# Mutational analysis of a minibinder against an AraC effector-binding domain

A surface that mixes aromatic and aliphatic side chains with acidic and polar groups poses a chemical problem: a binder must cover the nonpolar patches without depriving polar groups of hydrogen-bonding partners. Such a site, on an AraC effector-binding domain-containing protein from Eubacteriales, was the target of a 91-residue minibinder. All structures and outcomes were computed, and none was checked by experiment.

Target sequence: MEIKLVNRDEITIGGNVVETSLDTCEKDLNELWNNFRYKSFDTVNLESNNGLYGLMWYTQDHRYCYLLGKEIRAKGENLDSLIIKKVPAARYAVVSVPKDMSIVQAWTLFFENVLPKNGYIPDSEHGLYFEYYDNEGYKTCELWTPVIEKKC

Starting binder: MRSIPGNYILWYIAVLLFALLNLESELDGYDDEDFEELKEELREVKERLKEVKEKQEEIDEDDEEEEEVREELRKVGEDLAEIWDKVDALR

Predicted complex (target, then binder):
Amino acid sequence: MEIKLVNRDEITIGGNVVETSLDTCEKDLNELWNNFRYKSFDTVNLESNNGLYGLMWYTQDHRYCYLLGKEIRAKGENLDSLIIKKVPAARYAVVSVPKDMSIVQAWTLFFENVLPKNGYIPDSEHGLYFEYYDNEGYKTCELWTPVIEKKC
Amino acid sequence: MRSIPGNYILWYIAVLLFALLNLESELDGYDDEDFEELKEELREVKERLKEVKEKQEEIDEDDEEEEEVREELRKVGEDLAEIWDKVDALR
């Protein structure tokens, strides 16, 4: 996987979230994705041509959160059922997931190999990383991780 | 359509790996003796996570082996959280 570095401004994502664990993540993530797939975001003021974000982060209590949602550009009506999460402005390392590789295999390759090979480590100021799926049927996926350069 | 995460054990391993690397990045900023002990503890957890990942990749639809991996991952996660709490207490 080839790395791309992107400085990005803060973005606001609206969607549905689960707090999950090793023992419950299969149920929690399946329900989250099924709700997205079958209960449409049509009732919210989200631009339908935006891609889909899968945000991942930890709470202060070391619990794991996943939010599935889309960028909000106009706050207003019909957002009452959404959870709002800000993705911080940061420098991100970005890779495209190869079509013949699972997304989870791509994450581990990204963290164990691609980042250190290119002299990067996760930015400890930010505990949020994410997947980005295209708006053309979710055919492609990018992995985004906030990074800093490893000290010499 | 690109697949959503379908292997949830592998997904959780990636979650723990990010948390571990994030904490490793935090620790690189400290030289104190107390932090050096925590760095060694984290290195040991990292090696155990690597071993669990290798074991999971070799499993061929065996429910008993998957439960063993889940138990090992629970221990890795608990140890990582303890190290994280110790780092928070020292800074």

Each candidate carried several binder mutations and was compared with the reference, the best design so far. Individual contributions could therefore only be inferred.

## W11V, Y12F, F18D and K53H

This candidate was predicted to be strongly deleterious. In helix 1, binder Trp11 had lain against target Leu29, Met56 and Val104, and Phe18 among target Tyr58, Phe111 and Tyr129. Shrinking the first and placing a charge at the second plausibly disrupted nonpolar packing, but no reliable binding geometry emerged to test this.

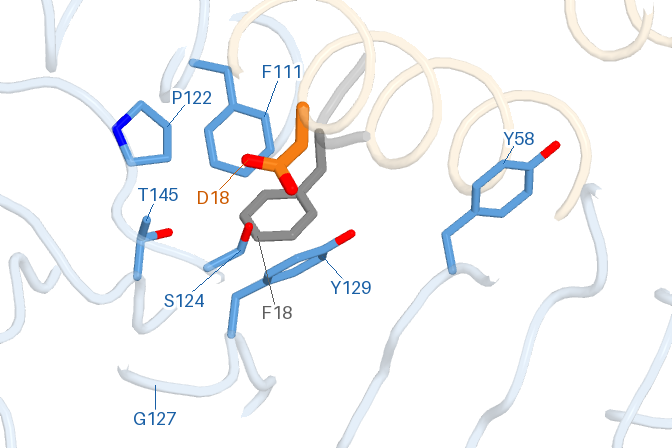
F18D near target Tyr58, Phe111 and Tyr129, with the old side chain gray, the new one orange and target residues blue. Throughout, dashed lines are the polar contacts of just the one model drawn; the text follows the consensus of the predictions, so the two can differ.

## S3Y, L17K, K53Q and A81H

These mutations ranked worse than the starting design. Binder Tyr3, in the N-terminal loop, reached target Trp33, and His81 added target Tyr58. Binder Lys17 formed a salt bridge with target Glu112 but gave up Phe111, while K53Q removed helix 2's bridge to the same glutamate. Relocating the charge may not have repaid the lost packing.

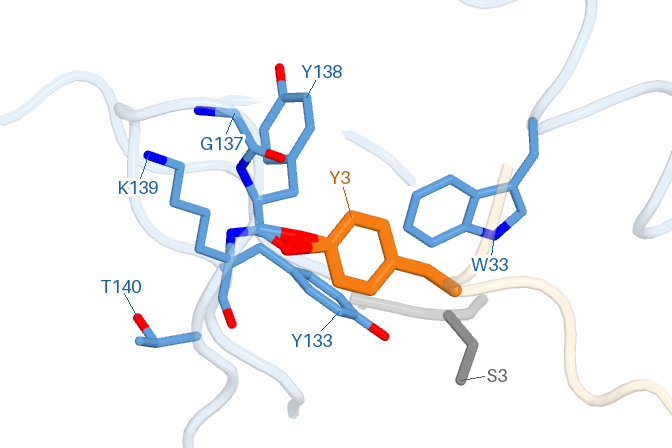
S3Y beside target Trp33, Tyr133 and Tyr138.

## I4V, N22L, S25Y and L73T

A large predicted loss followed. In helix 1, binder Asn22 and Ser25 had hydrogen-bonded to the backbone of target His126 and Pro122, respectively. Their bulkier replacements retained contact but formed neither bond, perhaps leaving backbone groups unsatisfied. Binder Val4 and Thr73 kept their predecessors' partners.

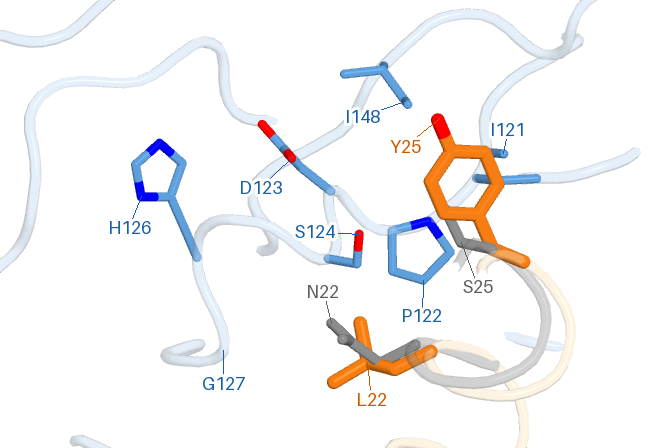
S25Y and N22L with target Ile121, Pro122 and His126.

## N7D, Y8F and L80F

The combination was predicted to be beneficial and became the reference. Binder Phe80, in helix 3, reached target Tyr58, which leucine had not, suggesting useful aromatic packing. Binder Phe8 remained against target Cys25, Glu26 and Leu29, so the tyrosine's hydrogen bond to target Asn30 appeared dispensable. Position 7 still only grazed target Val104.

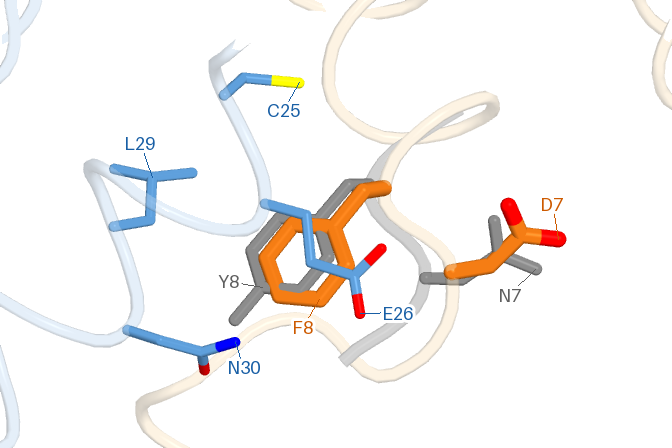
Y8F and N7D near target Cys25, Glu26, Leu29 and Asn30.

## M1L, N22V, E26D and D85Q

The predicted effect was negative. Binder Val22 could not reproduce asparagine's hydrogen bonds to the backbone of target Asp123 and His126, and Gln85 in helix 3 lost aspartate's bond to target His62. Binder Asp26 met target Ser124 and Leu1 stayed peripheral, apparently offering too little compensation.

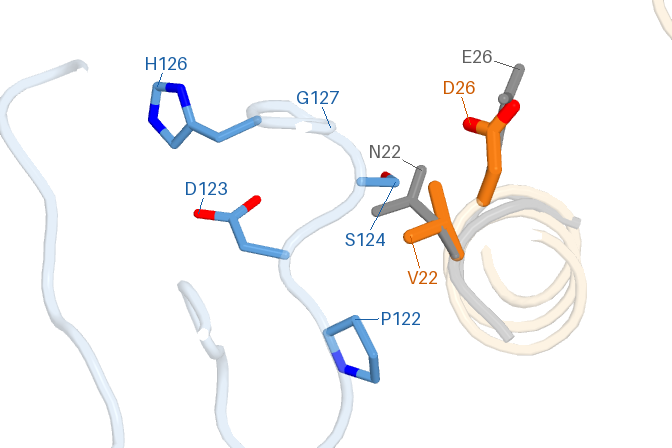
N22V and E26D alongside target Asp123, Ser124 and His126.

## V15Q, L21F and D85E

Together these were predicted to destabilize the complex substantially. Binder Gln15 gained a hydrogen bond to target Tyr129, but the longer Glu85 lost the bond to target His62. In helix 1, Phe21 exchanged target Pro122 for Glu112, and binder Leu17 lost both its partners, suggesting that the ring crowded its neighbour.

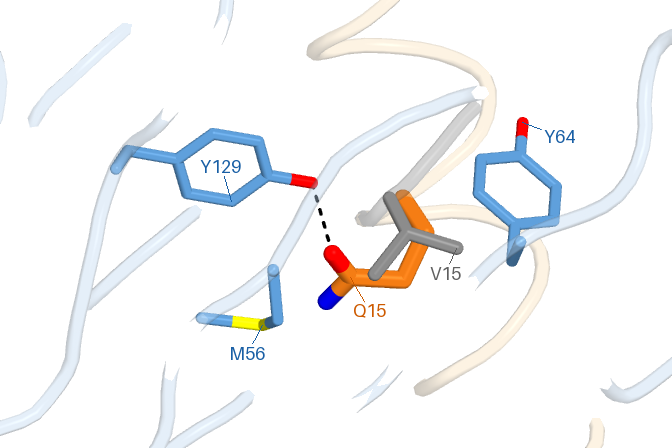
V15Q with target Met56, Tyr64 and Tyr129.

## S3A, A14L, A81L and W84V

The candidate ranked far worse. Binder Trp84 in helix 3 had spanned target Tyr58, Gln60 and His62, whereas valine reached only the histidine. Binder Leu14 met target Trp107, but its bulk may have displaced helix 1, since nearby contacts disappeared. Binder Ala3 and Leu81 kept the existing partners.

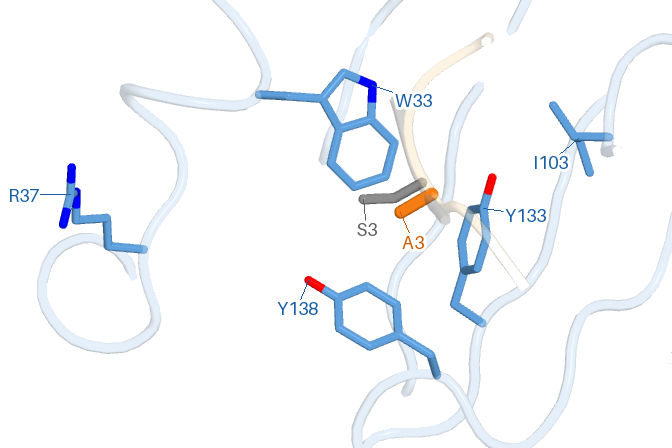
S3A near target Trp33 and Tyr133.

## L21E, K53L and L73I

This set was predicted to be deleterious. Binder Glu21 brought a carboxylate against nonpolar target Phe111 and lost Pro122, while Leu53 could not form lysine's salt bridge with target Glu112. Binder Ile73 still touched target Leu22. The binder also settled into a different position, possibly in response to these mismatches.

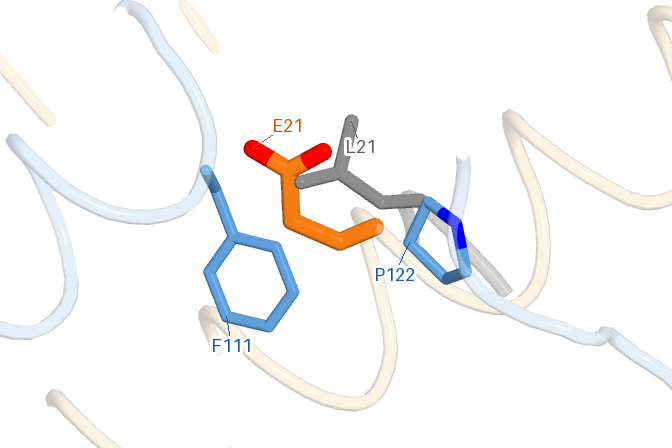
L21E beside target Phe111 and Pro122.

## I4L, F8M and L17G

The predicted effect was strongly negative. Binder Leu4 and Met8 preserved their predecessors' contacts, but Gly17 left no side chain to cover target Phe111 and Glu112. Glycine may also have weakened helix 1, along which binder Asn22 lost its hydrogen bonds to the target backbone.

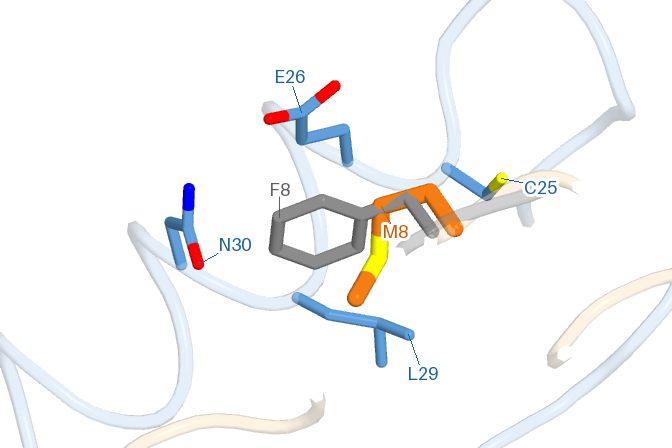
F8M with target Cys25, Glu26 and Leu29.

## I4P, P5F, A19S and G77H

These mutations were predicted to stabilize the complex and were carried forward in a new reference. In the N-terminal loop, binder Pro4 retained target Trp33 and added Ile103 and Tyr133. Where proline had made only glancing contact, binder Phe5 engaged target Leu29, Tyr66, Val104 and Glu131.

In helix 1, binder Ser19 exchanged contact with target Tyr58 for a hydrogen bond to Tyr64. Helix 3's His77 hydrogen-bonded to target Tyr58, which glycine had not reached. Broader packing and polar partners for the tyrosines could both have contributed.

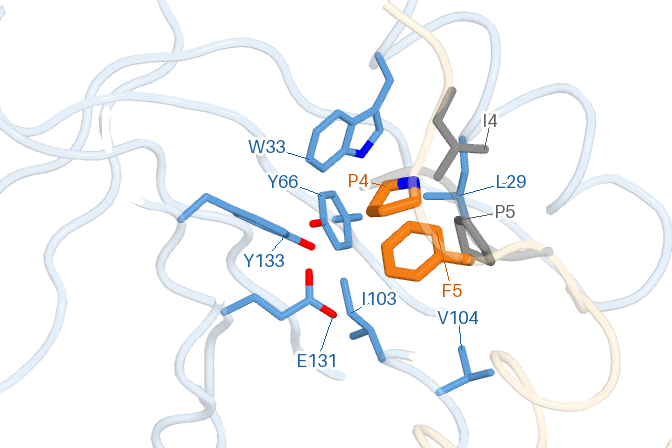
P5F and I4P among target Leu29, Trp33, Tyr66, Ile103 and Val104.

## F18Y, E64P and E66Y

This candidate was predicted to be neutral, and the reference stood. Binder Tyr18 kept all of phenylalanine's partners except target Gly127, suggesting room for a hydroxyl without any evident reward. Binder positions 64 and 66, in helix 3, remained outside the interface.

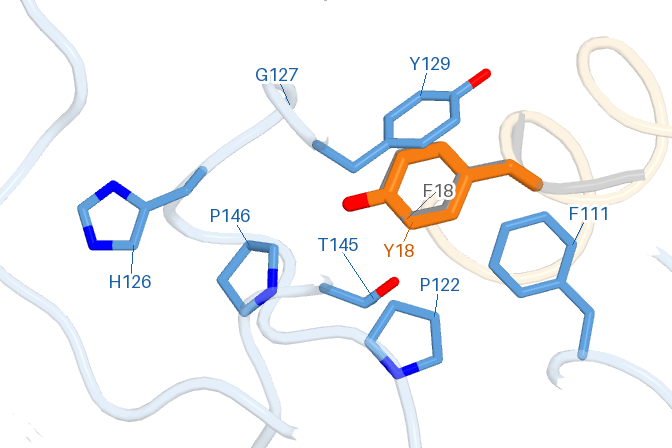
F18Y with target Phe111, Pro122, Tyr129 and Thr145.

## M1F, K53N, L73P and F80A

The result was a large predicted loss. Binder Asn53 lacked the salt bridge to target Glu112, and Ala80 fell short of target Tyr58. Binder Pro73 scarcely reached target Leu22 and may have distorted helix 3. At the N-terminus, Phe1 kept target Trp33 but lost methionine's backbone hydrogen bond with target Asn34.

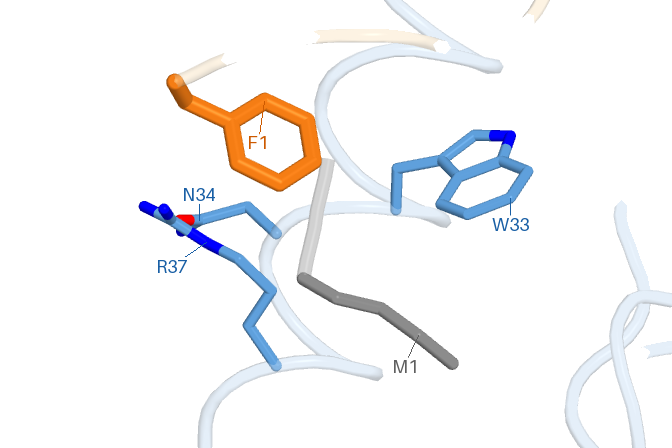
M1F near target Trp33, Asn34 and Arg37, with the old binder superimposed on the new pose.

## M1E, F18A, R70K and L73H

This combination ranked much worse. Binder Glu1 left the target surface, and Ala18 lost target Pro122, Gly127 and Thr145. In helix 3, Lys70 gained a salt bridge with target Asp23, while His73 placed a polar ring against target Leu22. Binder Phe5 and Trp11 both lost target Val104, suggesting a wider disturbance.

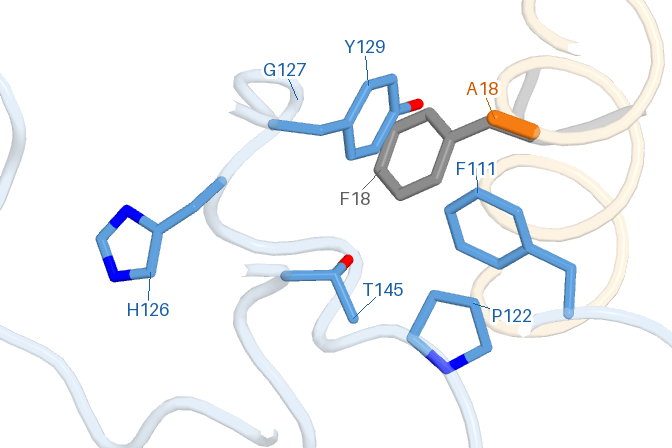
F18A with target Phe111, Pro122 and Tyr129.

## M1L, S19F and S25I

These changes were predicted to destabilize the complex. Binder Leu1 kept most of methionine's contacts. Binder Phe19 touched more aromatic target residues but surrendered the hydrogen bond to target Tyr64, and Ile25 lost the bond to the backbone of target Pro122. Added bulk apparently did not replace these small hydrogen-bonding groups.

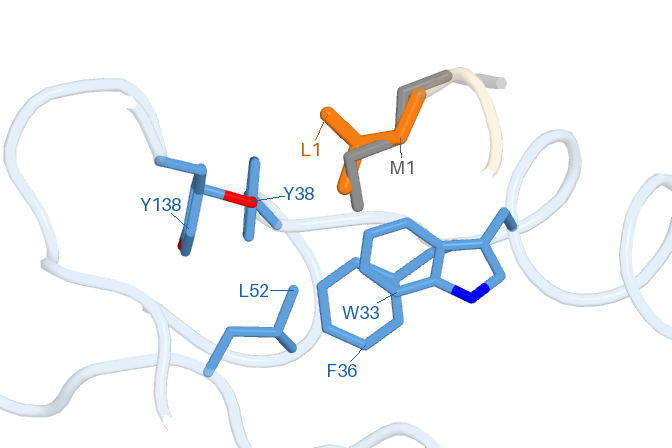
M1L beside target Trp33, Phe36 and Tyr138.

## M1N, L10M, F18G and N22V

The predicted effect was neutral, leaving the reference unchanged. Binder Asn1 and Gly18 retained only marginal contacts, Met10 stayed against target Val104, and Val22 exchanged target Pro122 for Gly127. Binder Trp11 and Val15 gained target Met56, but the contacts did not clearly explain the tolerance. Earlier losses therefore could not be attributed simply to removing binder Met1, Phe18 or Asn22.

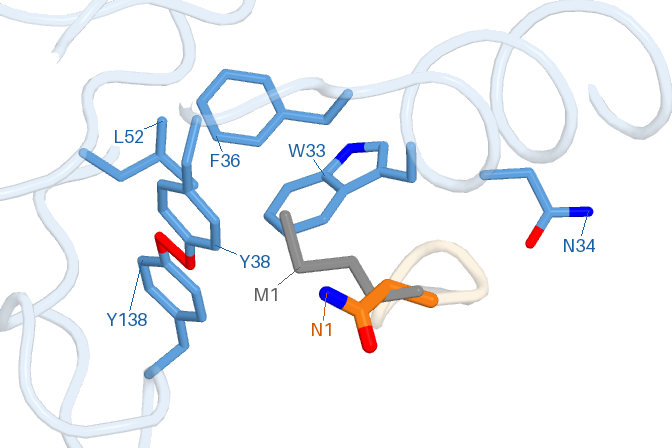
M1N near target Trp33, Asn34 and Phe36.

## S3R, R70Y and L73F

The candidate ranked worse. Binder Arg3 kept the hydrogen bond to target Asn30 but lost Trp33, and nearby Phe5 lost target Val104 and Glu131, suggesting that the larger residue disturbed the loop. In helix 3, Tyr70 and Phe73 both retained target Leu22, and Tyr70 added a hydrogen bond to target Asp23.

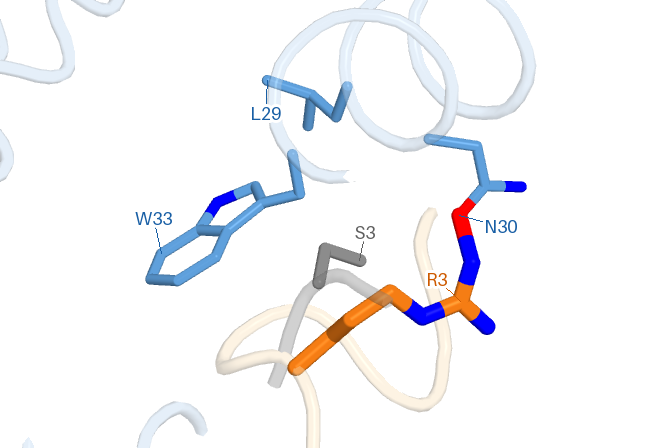
S3R with target Leu29, Asn30 and Trp33.

## The resulting design and the requirements of the site

The best design combined N7D, Y8F and L80F with I4P, P5F, A19S and G77H. It ranked far better than the start, and its interface was predicted with confidence.

Final binder: MRSPFGDFILWYIAVLLFSLLNLESELDGYDDEDFEELKEELREVKERLKEVKEKQEEIDEDDEEEEEVREELRKVHEDFAEIWDKVDALR

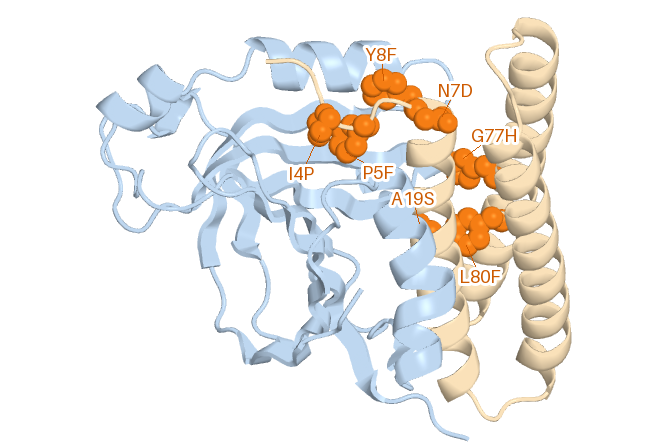
The final complex, with the target pale blue, the binder pale orange and side chains that differ from the start as orange spheres.

The predictions favored broad nonpolar coverage. Binder Pro4 lay against target Trp33, the rings of Phe5, Phe8 and Trp11 surrounded target Leu29, and Phe80 and Trp84 covered target Tyr58. Leucine appeared suitable at binder positions 17 and 21, beside target Phe111, and at 73, beside target Leu22. Binder positions 1, 18 and 22 tolerated substitution in at least one combination, despite Phe18's extensive contacts.

The favored polar interactions paired binder Ser19 with target Tyr64, Ser25 with the backbone of target Pro122, His77 with target Tyr58, Asp85 with target His62, and Lys53 with target Glu112. Although no mutation was tested alone, the predictions argued against enlarging these serines, lengthening Asp85, removing the charge at 53, truncating binder Trp11, Phe80 or Trp84, and putting charge, glycine or proline in place of the three leucines.